# Nanobody substitutions against an Acinetobacter HTH protein

The starting design was a nanobody (VHH) modelled against the helices and C-terminal tail of a DNA binding HTH domain-containing protein from Acinetobacter. The target sequence may represent a single domain.

Target: MAQKVATPLIQVDPAVFTRFIQENDGAVRGLLLSQLEDILIQGCMAVYGNNQTRIAEALGVNRGTLRTRMKELGYIGL

Starting design: EVQLVESGGGLVQAGGSLRLFCAASGFSLGGYGMAWLRQAPGKRREWVALISITGFAQYADSVKDRFTISRDNAKNTVSLQMNSLKPEDTAIYFCARHDSRDRPLWGQGTQVTVSS

Structure prediction before any mutation:
């Protein structure tokens, strides 16, 4: 019986990813996680509109946490 | 030392265009949301444009469809293309690095003056 392997939602170009690691030594994890979070917020805005409460629900975070991250990522002004 | 430096300001006739540049040194822009703000004489500083770390842009209603924010992480710069300029756009323009946990990093600003 063949074992079914789920296709990952996220795929990276190995050459691009190698360069990212080399160019961001010491900061790779933080930068990559922030880019993913940016993409998630962007996607939720596209699906649910610019509604922070609904976006927070979709992402599984409280609204205060979402608002803090949106400020840091450049979605809300200071 | 961490620093933002704005440039590209000047005097321009109404209806004209300018492009502002913001150069970062001492840190990589790629990890931060970035903004342009402006302050006219006697008024409070207001945001103009925001750009997320992956390039999602948002604009104040007063500049929407006239201004375009962009980032070039390889050159470590953010720019603001300003078209169809109005006298109301006259202000000092500041580039800012967003961080809700620390004070925002600001440049010294660049003056834009739009004559009628």
């Amino acid at each position: 019986m063949a074992q079914k392997v789920a296709t990952p939602l996220i795929q990276v170009d190995p050459a691009v990813f190698t360069r990212f690691i080399q160019e961001n030594d010491g900061a790779v994890r933080g930068l990559l996680l922030s880019q993913l979070e940016d993409i998630l917020i962007q996607g939720c805005m596209a699906v649910y509109g610019n509604n922070q409460t609904r976006i927070a629900e979709a992402l599984g975070v409280n609204r205060g946490t979402l608002r803090t991250r949106m400020k840091e990522l450049g979605y809300i002004g200071l | 030392e961490v620093q933002l430096v704005e440039s590209g300001g000047g005097l321009v006739q109404a209806g004209g265009s300018l492009r502002l540049f913001c150069a970062a040194s001492g840190f990589s822009l790629g990890g931060y949301g970035m903004a342009w703000l402006r302050q006219a004489p006697g008024k409070r500083r207001e945001w103009v444009a925001l750009i997320s770390i992956t390039g999602f842009a948002q604009y104040a209603d007063s500049v929407k469809d006239r201004f375009t924010i962009s980032r070039d992480n390889a050159k470590n710069t953010v720019s603001l293309q300003m078209n169809s300029l109005k006298p109301e756009d006259t202000a000092i323009y500041f580039c800012a690095r967003h961080d809700s946990r620390d004070r925002p990093l600001w440049g010294q600003g660049t003056q834009v003056t739009v004559s009628s």

Numbering is sequential along each chain and follows no antibody scheme. CDR2 supplied most of the interface: binder S52, I53 and T54 gathered around target D38, F56 lay against target Q42, M45 and Y75, and L50 and Q58 met the tail. CDR3 reached target K71, E72, G77 and L78.

All structures and binding outcomes here were computed, and none was measured. A script made each candidate from the best design so far, called the reference.

## 1. S52K+S100Y

Binder S52 hydrogen-bonded to target D38 and touched Y75, while binder S100 hydrogen-bonded to target E72. The predicted effect of replacing both was negative. No reliable pose emerged. The larger side chains may have disrupted these short polar links, despite lysine's favorable charge.

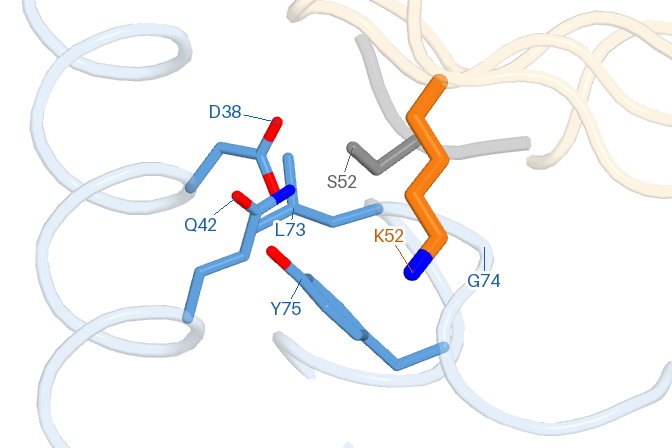
S52K beside target D38, Q42 and Y75, with the old side chain gray, the new one orange and target residues blue. The close-ups each come from a single predicted structure, whose polar contacts are dashed; the text counts only contacts that most of the models share.

## 2. L50F+S52H+S100I

Binder L50 rested on target I76 and G77, and the serines bonded to target D38 and E72. Predicted affinity decreased, and the binder's placement was uncertain. Isoleucine cannot replace a hydroxyl's hydrogen bond, and the new rings may have crowded CDR2.

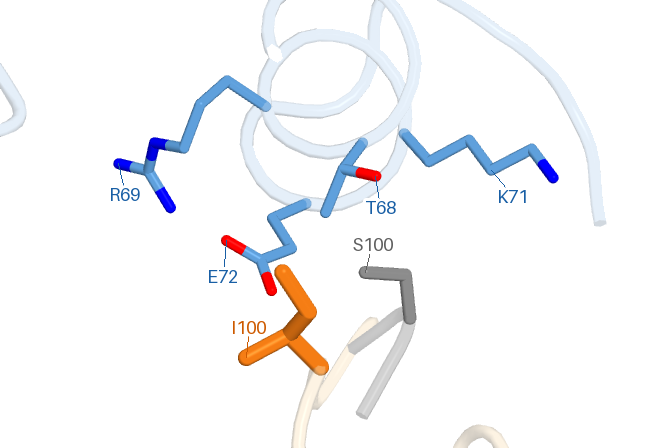
S100I overlaid on the reference pose, near target K71 and E72.

## 3. I53K+Q58M

Binder I53 sat among target S34, Q35, D38 and L73, and binder Q58 hydrogen-bonded to the backbone of target Y75. The pair was predicted to be harmful. New contacts could not be assigned, but partly burying a charge and losing glutamine's amide were both plausible costs.

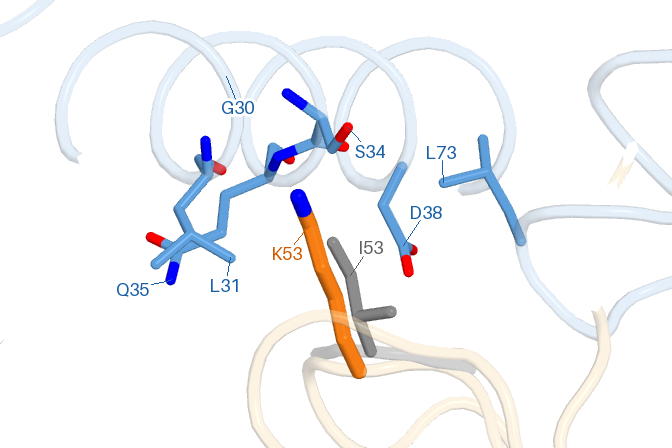
I53K overlaid on the reference pose, among target S34, Q35, D38 and L73.

## 4. F56Y+D102G

Binder F56 lay against target Q42, M45 and Y75, whereas binder D102 had no consistent partner. The modelled interface improved, and this candidate became the reference.

Y56 kept the same neighbors, and G102 grazed target K71. Elsewhere, binder Y32 gained contact with target E72, and binder L37 with target L78. Glycine may have let CDR3 settle differently, or tyrosine may have suited a partly polar patch; their effects were not separated.

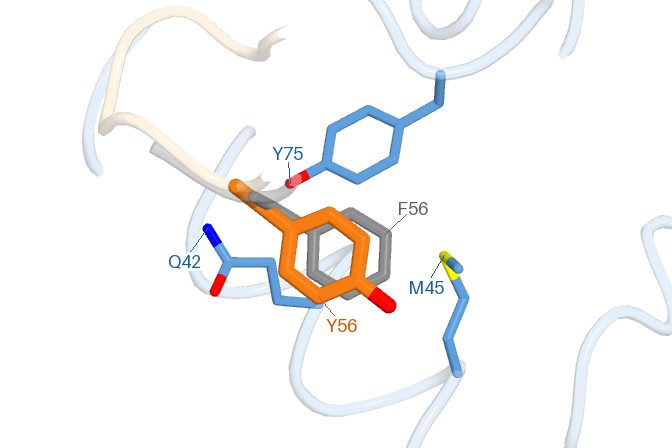
F56Y with target Q42, M45 and Y75.

## 5. L50T+I53N+R97E

Binder L50 touched the target's tail, I53 lay between the target's D38 helix and L73, and binder R97 made no lasting contact. Predicted affinity decreased sharply, leaving no dependable pose. Asparagine probably filled isoleucine's niche poorly, and the charge reversal could have disturbed CDR3.

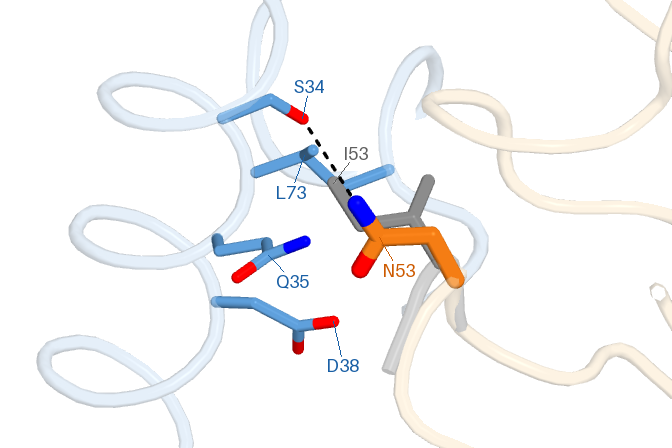
I53N with target S34, Q35, D38 and L73.

## 6. L50M+D99N

Binder L50 contacted target I76 and G77, while binder D99 only brushed target E72. The predicted effect was negative.

M50 additionally reached target Y75, and N99 skimmed target K71 and E72. Binder H98 traded packing against target K71 for E72 and G74, and binder S100 also met target E72. These contacts did not explain the decline.

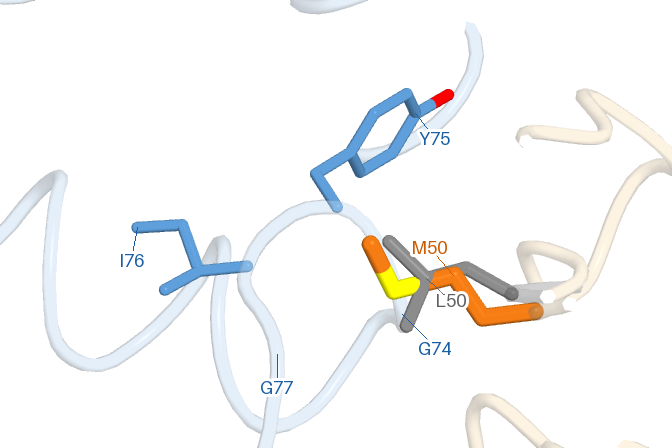
L50M beside target G74, Y75, I76 and G77.

## 7. G30L+H98Y

Binder G30 lay just within reach of target L31. Binder H98 touched target K71 and L78 and hydrogen-bonded to the K71 backbone. Predicted affinity was essentially unchanged, so the reference was kept.

L30 settled against target L31, while Y98 kept histidine's packing partners but bonded to the backbone of target L78 instead. Either both effects were small or they offset each other.

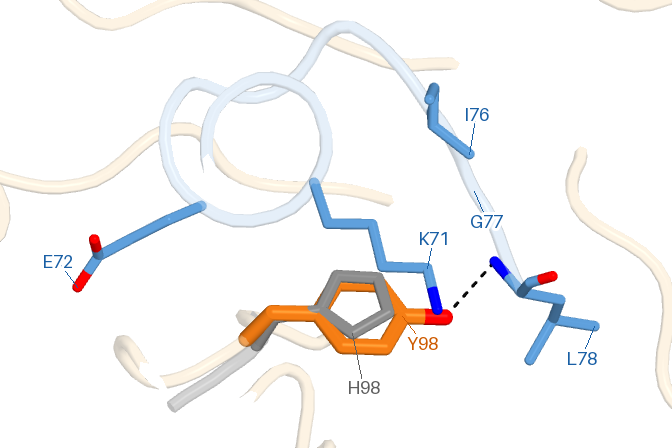
H98Y with target K71, E72, I76 and L78.

## 8. G33S+L50P

Binder G33 shared a backbone-to-backbone hydrogen bond with target E72, and binder L50 met target I76 and G77. The modelled interface deteriorated severely, with no trustworthy placement. Proline lacks a backbone NH and may have distorted its strand, while serine may have crowded the close approach that glycine allowed.

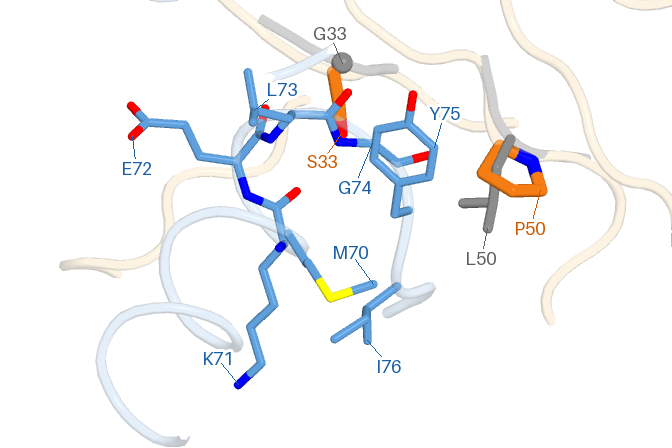
G33S+L50P overlaid on the reference pose, along target M70 through I76.

## 9. T54F

Binder T54 touched target Q35 and hydrogen-bonded to target D38 and Q42, with its backbone also bonding to D38. This lone substitution was predicted to be very harmful. Although the new pose was unresolved, the likely cause was exchanging a well-connected hydroxyl for a bulky nonpolar ring in a polar site.

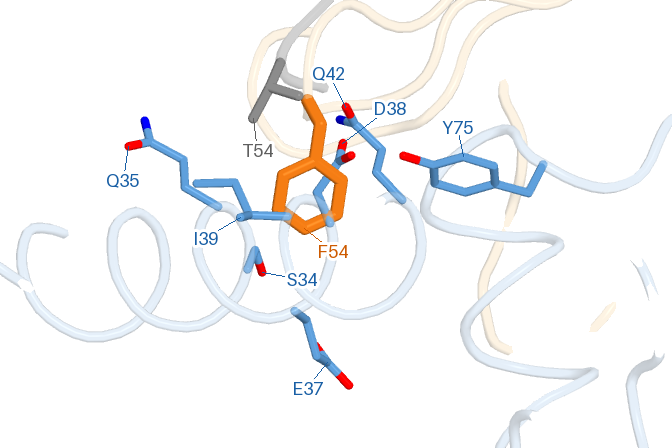
T54F overlaid on the reference pose, near target Q35, D38 and Q42.

## 10. G33R+L50W+I53Y

Binder G33 bonded to the backbone of target E72, while binder L50 and I53 rested on the target's tail and helices, respectively. A large decrease in predicted affinity followed. The binder could not be placed reliably, perhaps because the added bulk kept the surfaces apart.

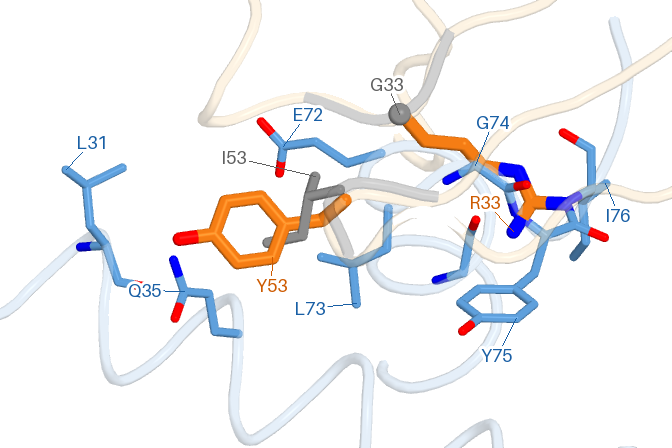
G33R+I53Y overlaid on the reference pose, near target L31, Q35, E72 and L73.

## 11. Y32F+T54D

Binder Y32 leaned on target E72, and binder T54 bonded to target D38 and Q42. The predicted effect was strongly negative, and no clear pose remained. Aspartate would put a negative charge beside target D38 and remove a hydrogen-bond donor, though losing the Y32 hydroxyl may also have mattered.

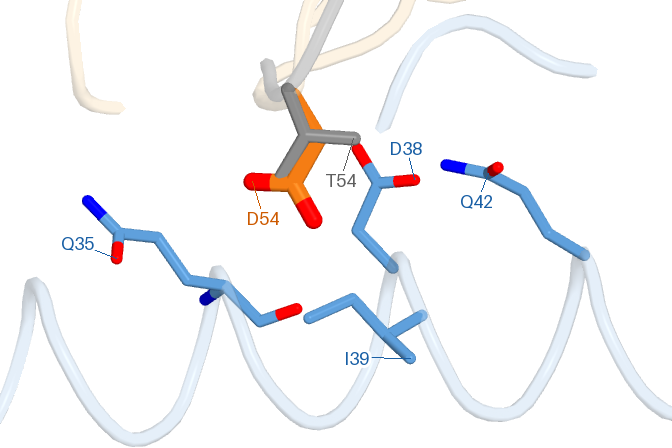
T54D overlaid on the reference pose, near target Q35, D38 and Q42.

## 12. L50D+I53T

Binder L50 covered target I76 and G77, and binder I53 contacted target S34, Q35, D38 and L73. These substitutions were predicted to be harmful. The resulting contacts were uncertain; a buried carboxylate or threonine's smaller nonpolar surface could have been responsible.

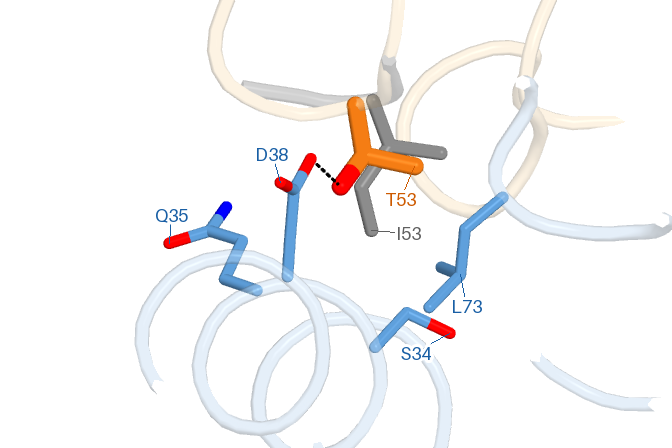
I53T with target S34, Q35, D38 and L73.

## 13. G31W+P104I

Binder G31 made only glancing contact with target L31, and binder P104 touched target L78. Predicted affinity increased, and both substitutions joined F56Y+D102G in the reference.

W31 spread across target A27, G30 and L31, while I104 retained the contact with target L78. Covering that nonpolar patch with an indole ring was the likelier benefit, although neither substitution was tried alone.

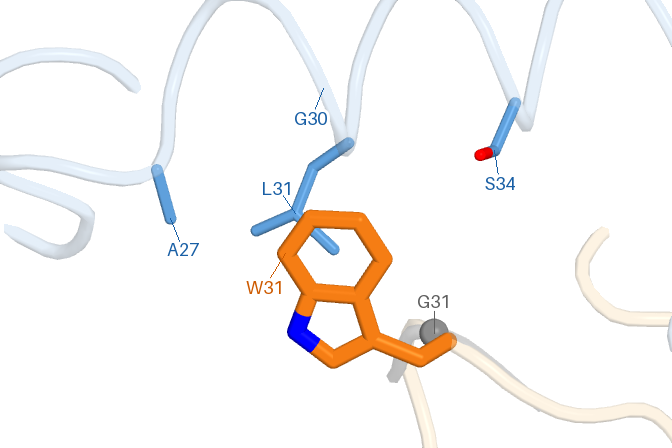
G31W with target A27, G30, L31 and S34.

## 14. I53H+Q58V

Binder I53 occupied its niche with backbone hydrogen bonds to target D38 and L73. Binder Q58 now only skirted target M45, G74 and Y75. The modelled interface deteriorated greatly.

The pose shifted, putting H53 against target Q35 and I39, and V58 against target Y75. Binder W31 left target G30 and reached V16, R19 and F20. Binder G33 lost its bond to target E72, and binder L37 lost target L78. A poor fit of histidine's polar ring may have displaced the binder.

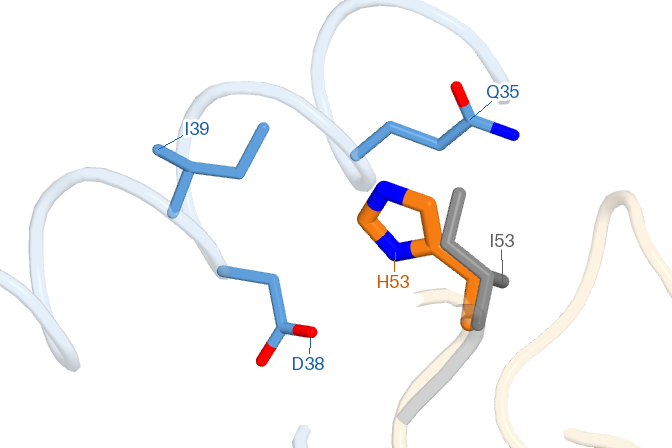
I53H near target Q35, D38 and I39, with the old binder overlaid on the new pose.

## 15. G30L

Binder G30 still scarcely reached target L31. The predicted effect was positive, and the substitution was carried forward.

L30 packed against target L31, probably extending the hydrophobic contact beside binder W31. The same substitution had brought no net gain in candidate 7, so either the newer background favored it or H98Y had masked its benefit.

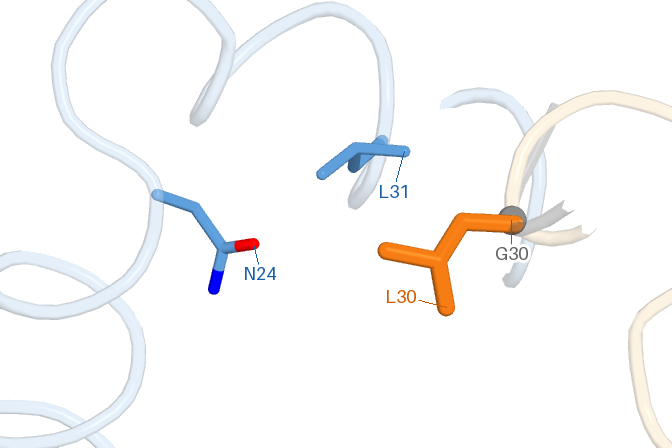
G30L with target N24 and L31.

## 16. M34I+L50S+H98Y

Binder M34 had no stable target contact, and L50 lay on target I76 and G77. Binder H98 touched target K71 and L78, bonding to the K71 backbone. The combination was predicted to be helpful and became the reference.

S50 hydrogen-bonded to the backbone of target G74 and I76, both of which binder I34 lightly touched. Y98 packed against target K71 and I76. Binder Y32, A35 and Y56 picked up packing with target E72, I76 and M45, respectively, while binder L37 and I104 lost target L78. A small hydroxyl side chain may have let the tail reseat, but no substitution was isolated.

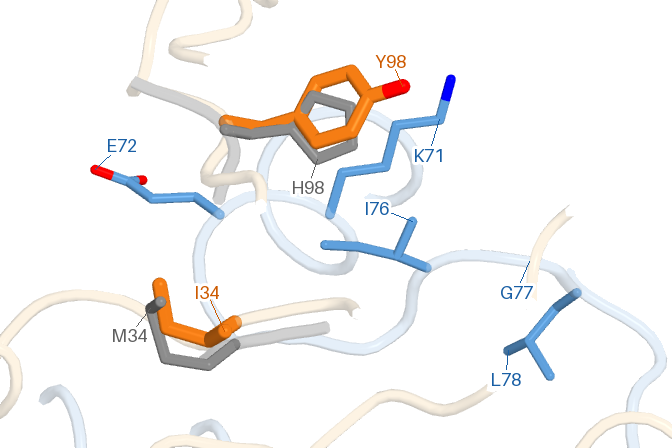
M34I+H98Y with target K71, E72, I76 and L78.

## 17. S50N+Y56I+D99E

Binder S50 bonded to the backbone of target G74 and I76, binder Y56 covered target Q42, M45 and Y75, and binder D99 grazed target T68 and E72. Predicted affinity decreased steeply.

N50 kept only target G74, I56 kept only target Q42, and E99 had no persistent contact. Binder Y98 exchanged target I76 for E72. Lost aromatic packing and a looser hold on the tail probably both contributed.

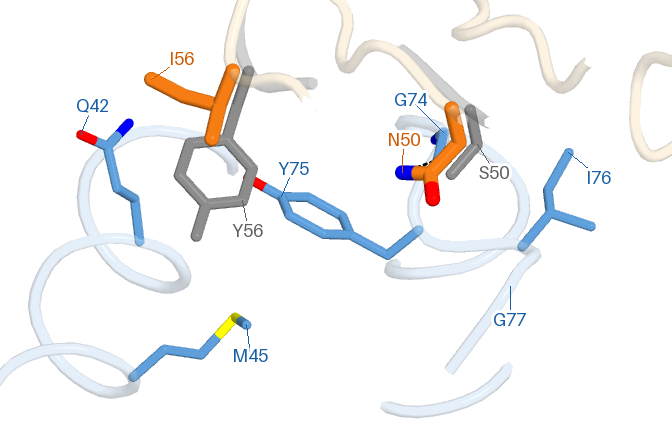
S50N+Y56I with target Q42, M45, G74, Y75 and I76.

## The resulting design

Candidate 16 was the best overall, with a confidently modelled interface and far better predicted binding than the start. It carried G30L+G31W+M34I+L50S+F56Y+H98Y+D102G+P104I.

Final design: EVQLVESGGGLVQAGGSLRLFCAASGFSLLWYGIAWLRQAPGKRREWVASISITGYAQYADSVKDRFTISRDNAKNTVSLQMNSLKPEDTAIYFCARYDSRGRILWGQGTQVTVSS

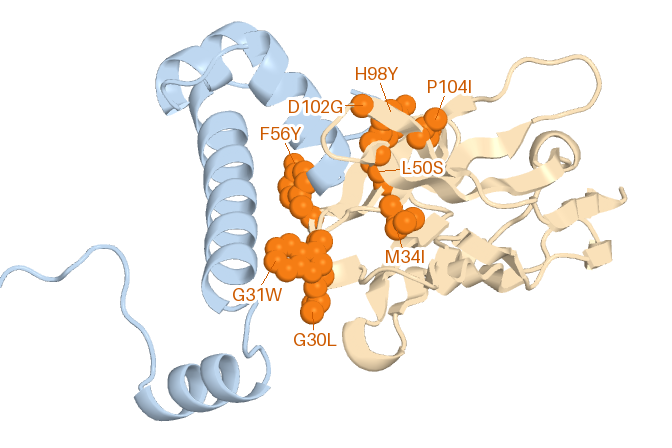
The whole final complex, with the target pale blue, the binder pale orange and side chains that differ from the start as orange spheres.

## What the target wants from a binder

The predictions favored keeping the CDR2 core around target D38: small hydroxyl side chains at binder 52 and 54, with isoleucine between them. They also favored an aromatic residue at binder 56 against target Q42, M45 and Y75, and glycine at binder 33 beside the backbone of target E72.

Around that core, large hydrophobic residues at binder 30 and 31 suited the patch at target L31. The target's tail, especially I76, was held by backbone hydrogen bonds with binder S50 and framework W47, plus packing from binder A35 and Y98.

The clearest thing to avoid was a bulky nonpolar ring at binder 54. Candidates with an acid there, or any tested replacement at binder 33, 52 or 53, also had weaker predicted binding, as did those with anything but leucine or serine at binder 50. Those substitutions always came with others, so their individual costs remained uncertain.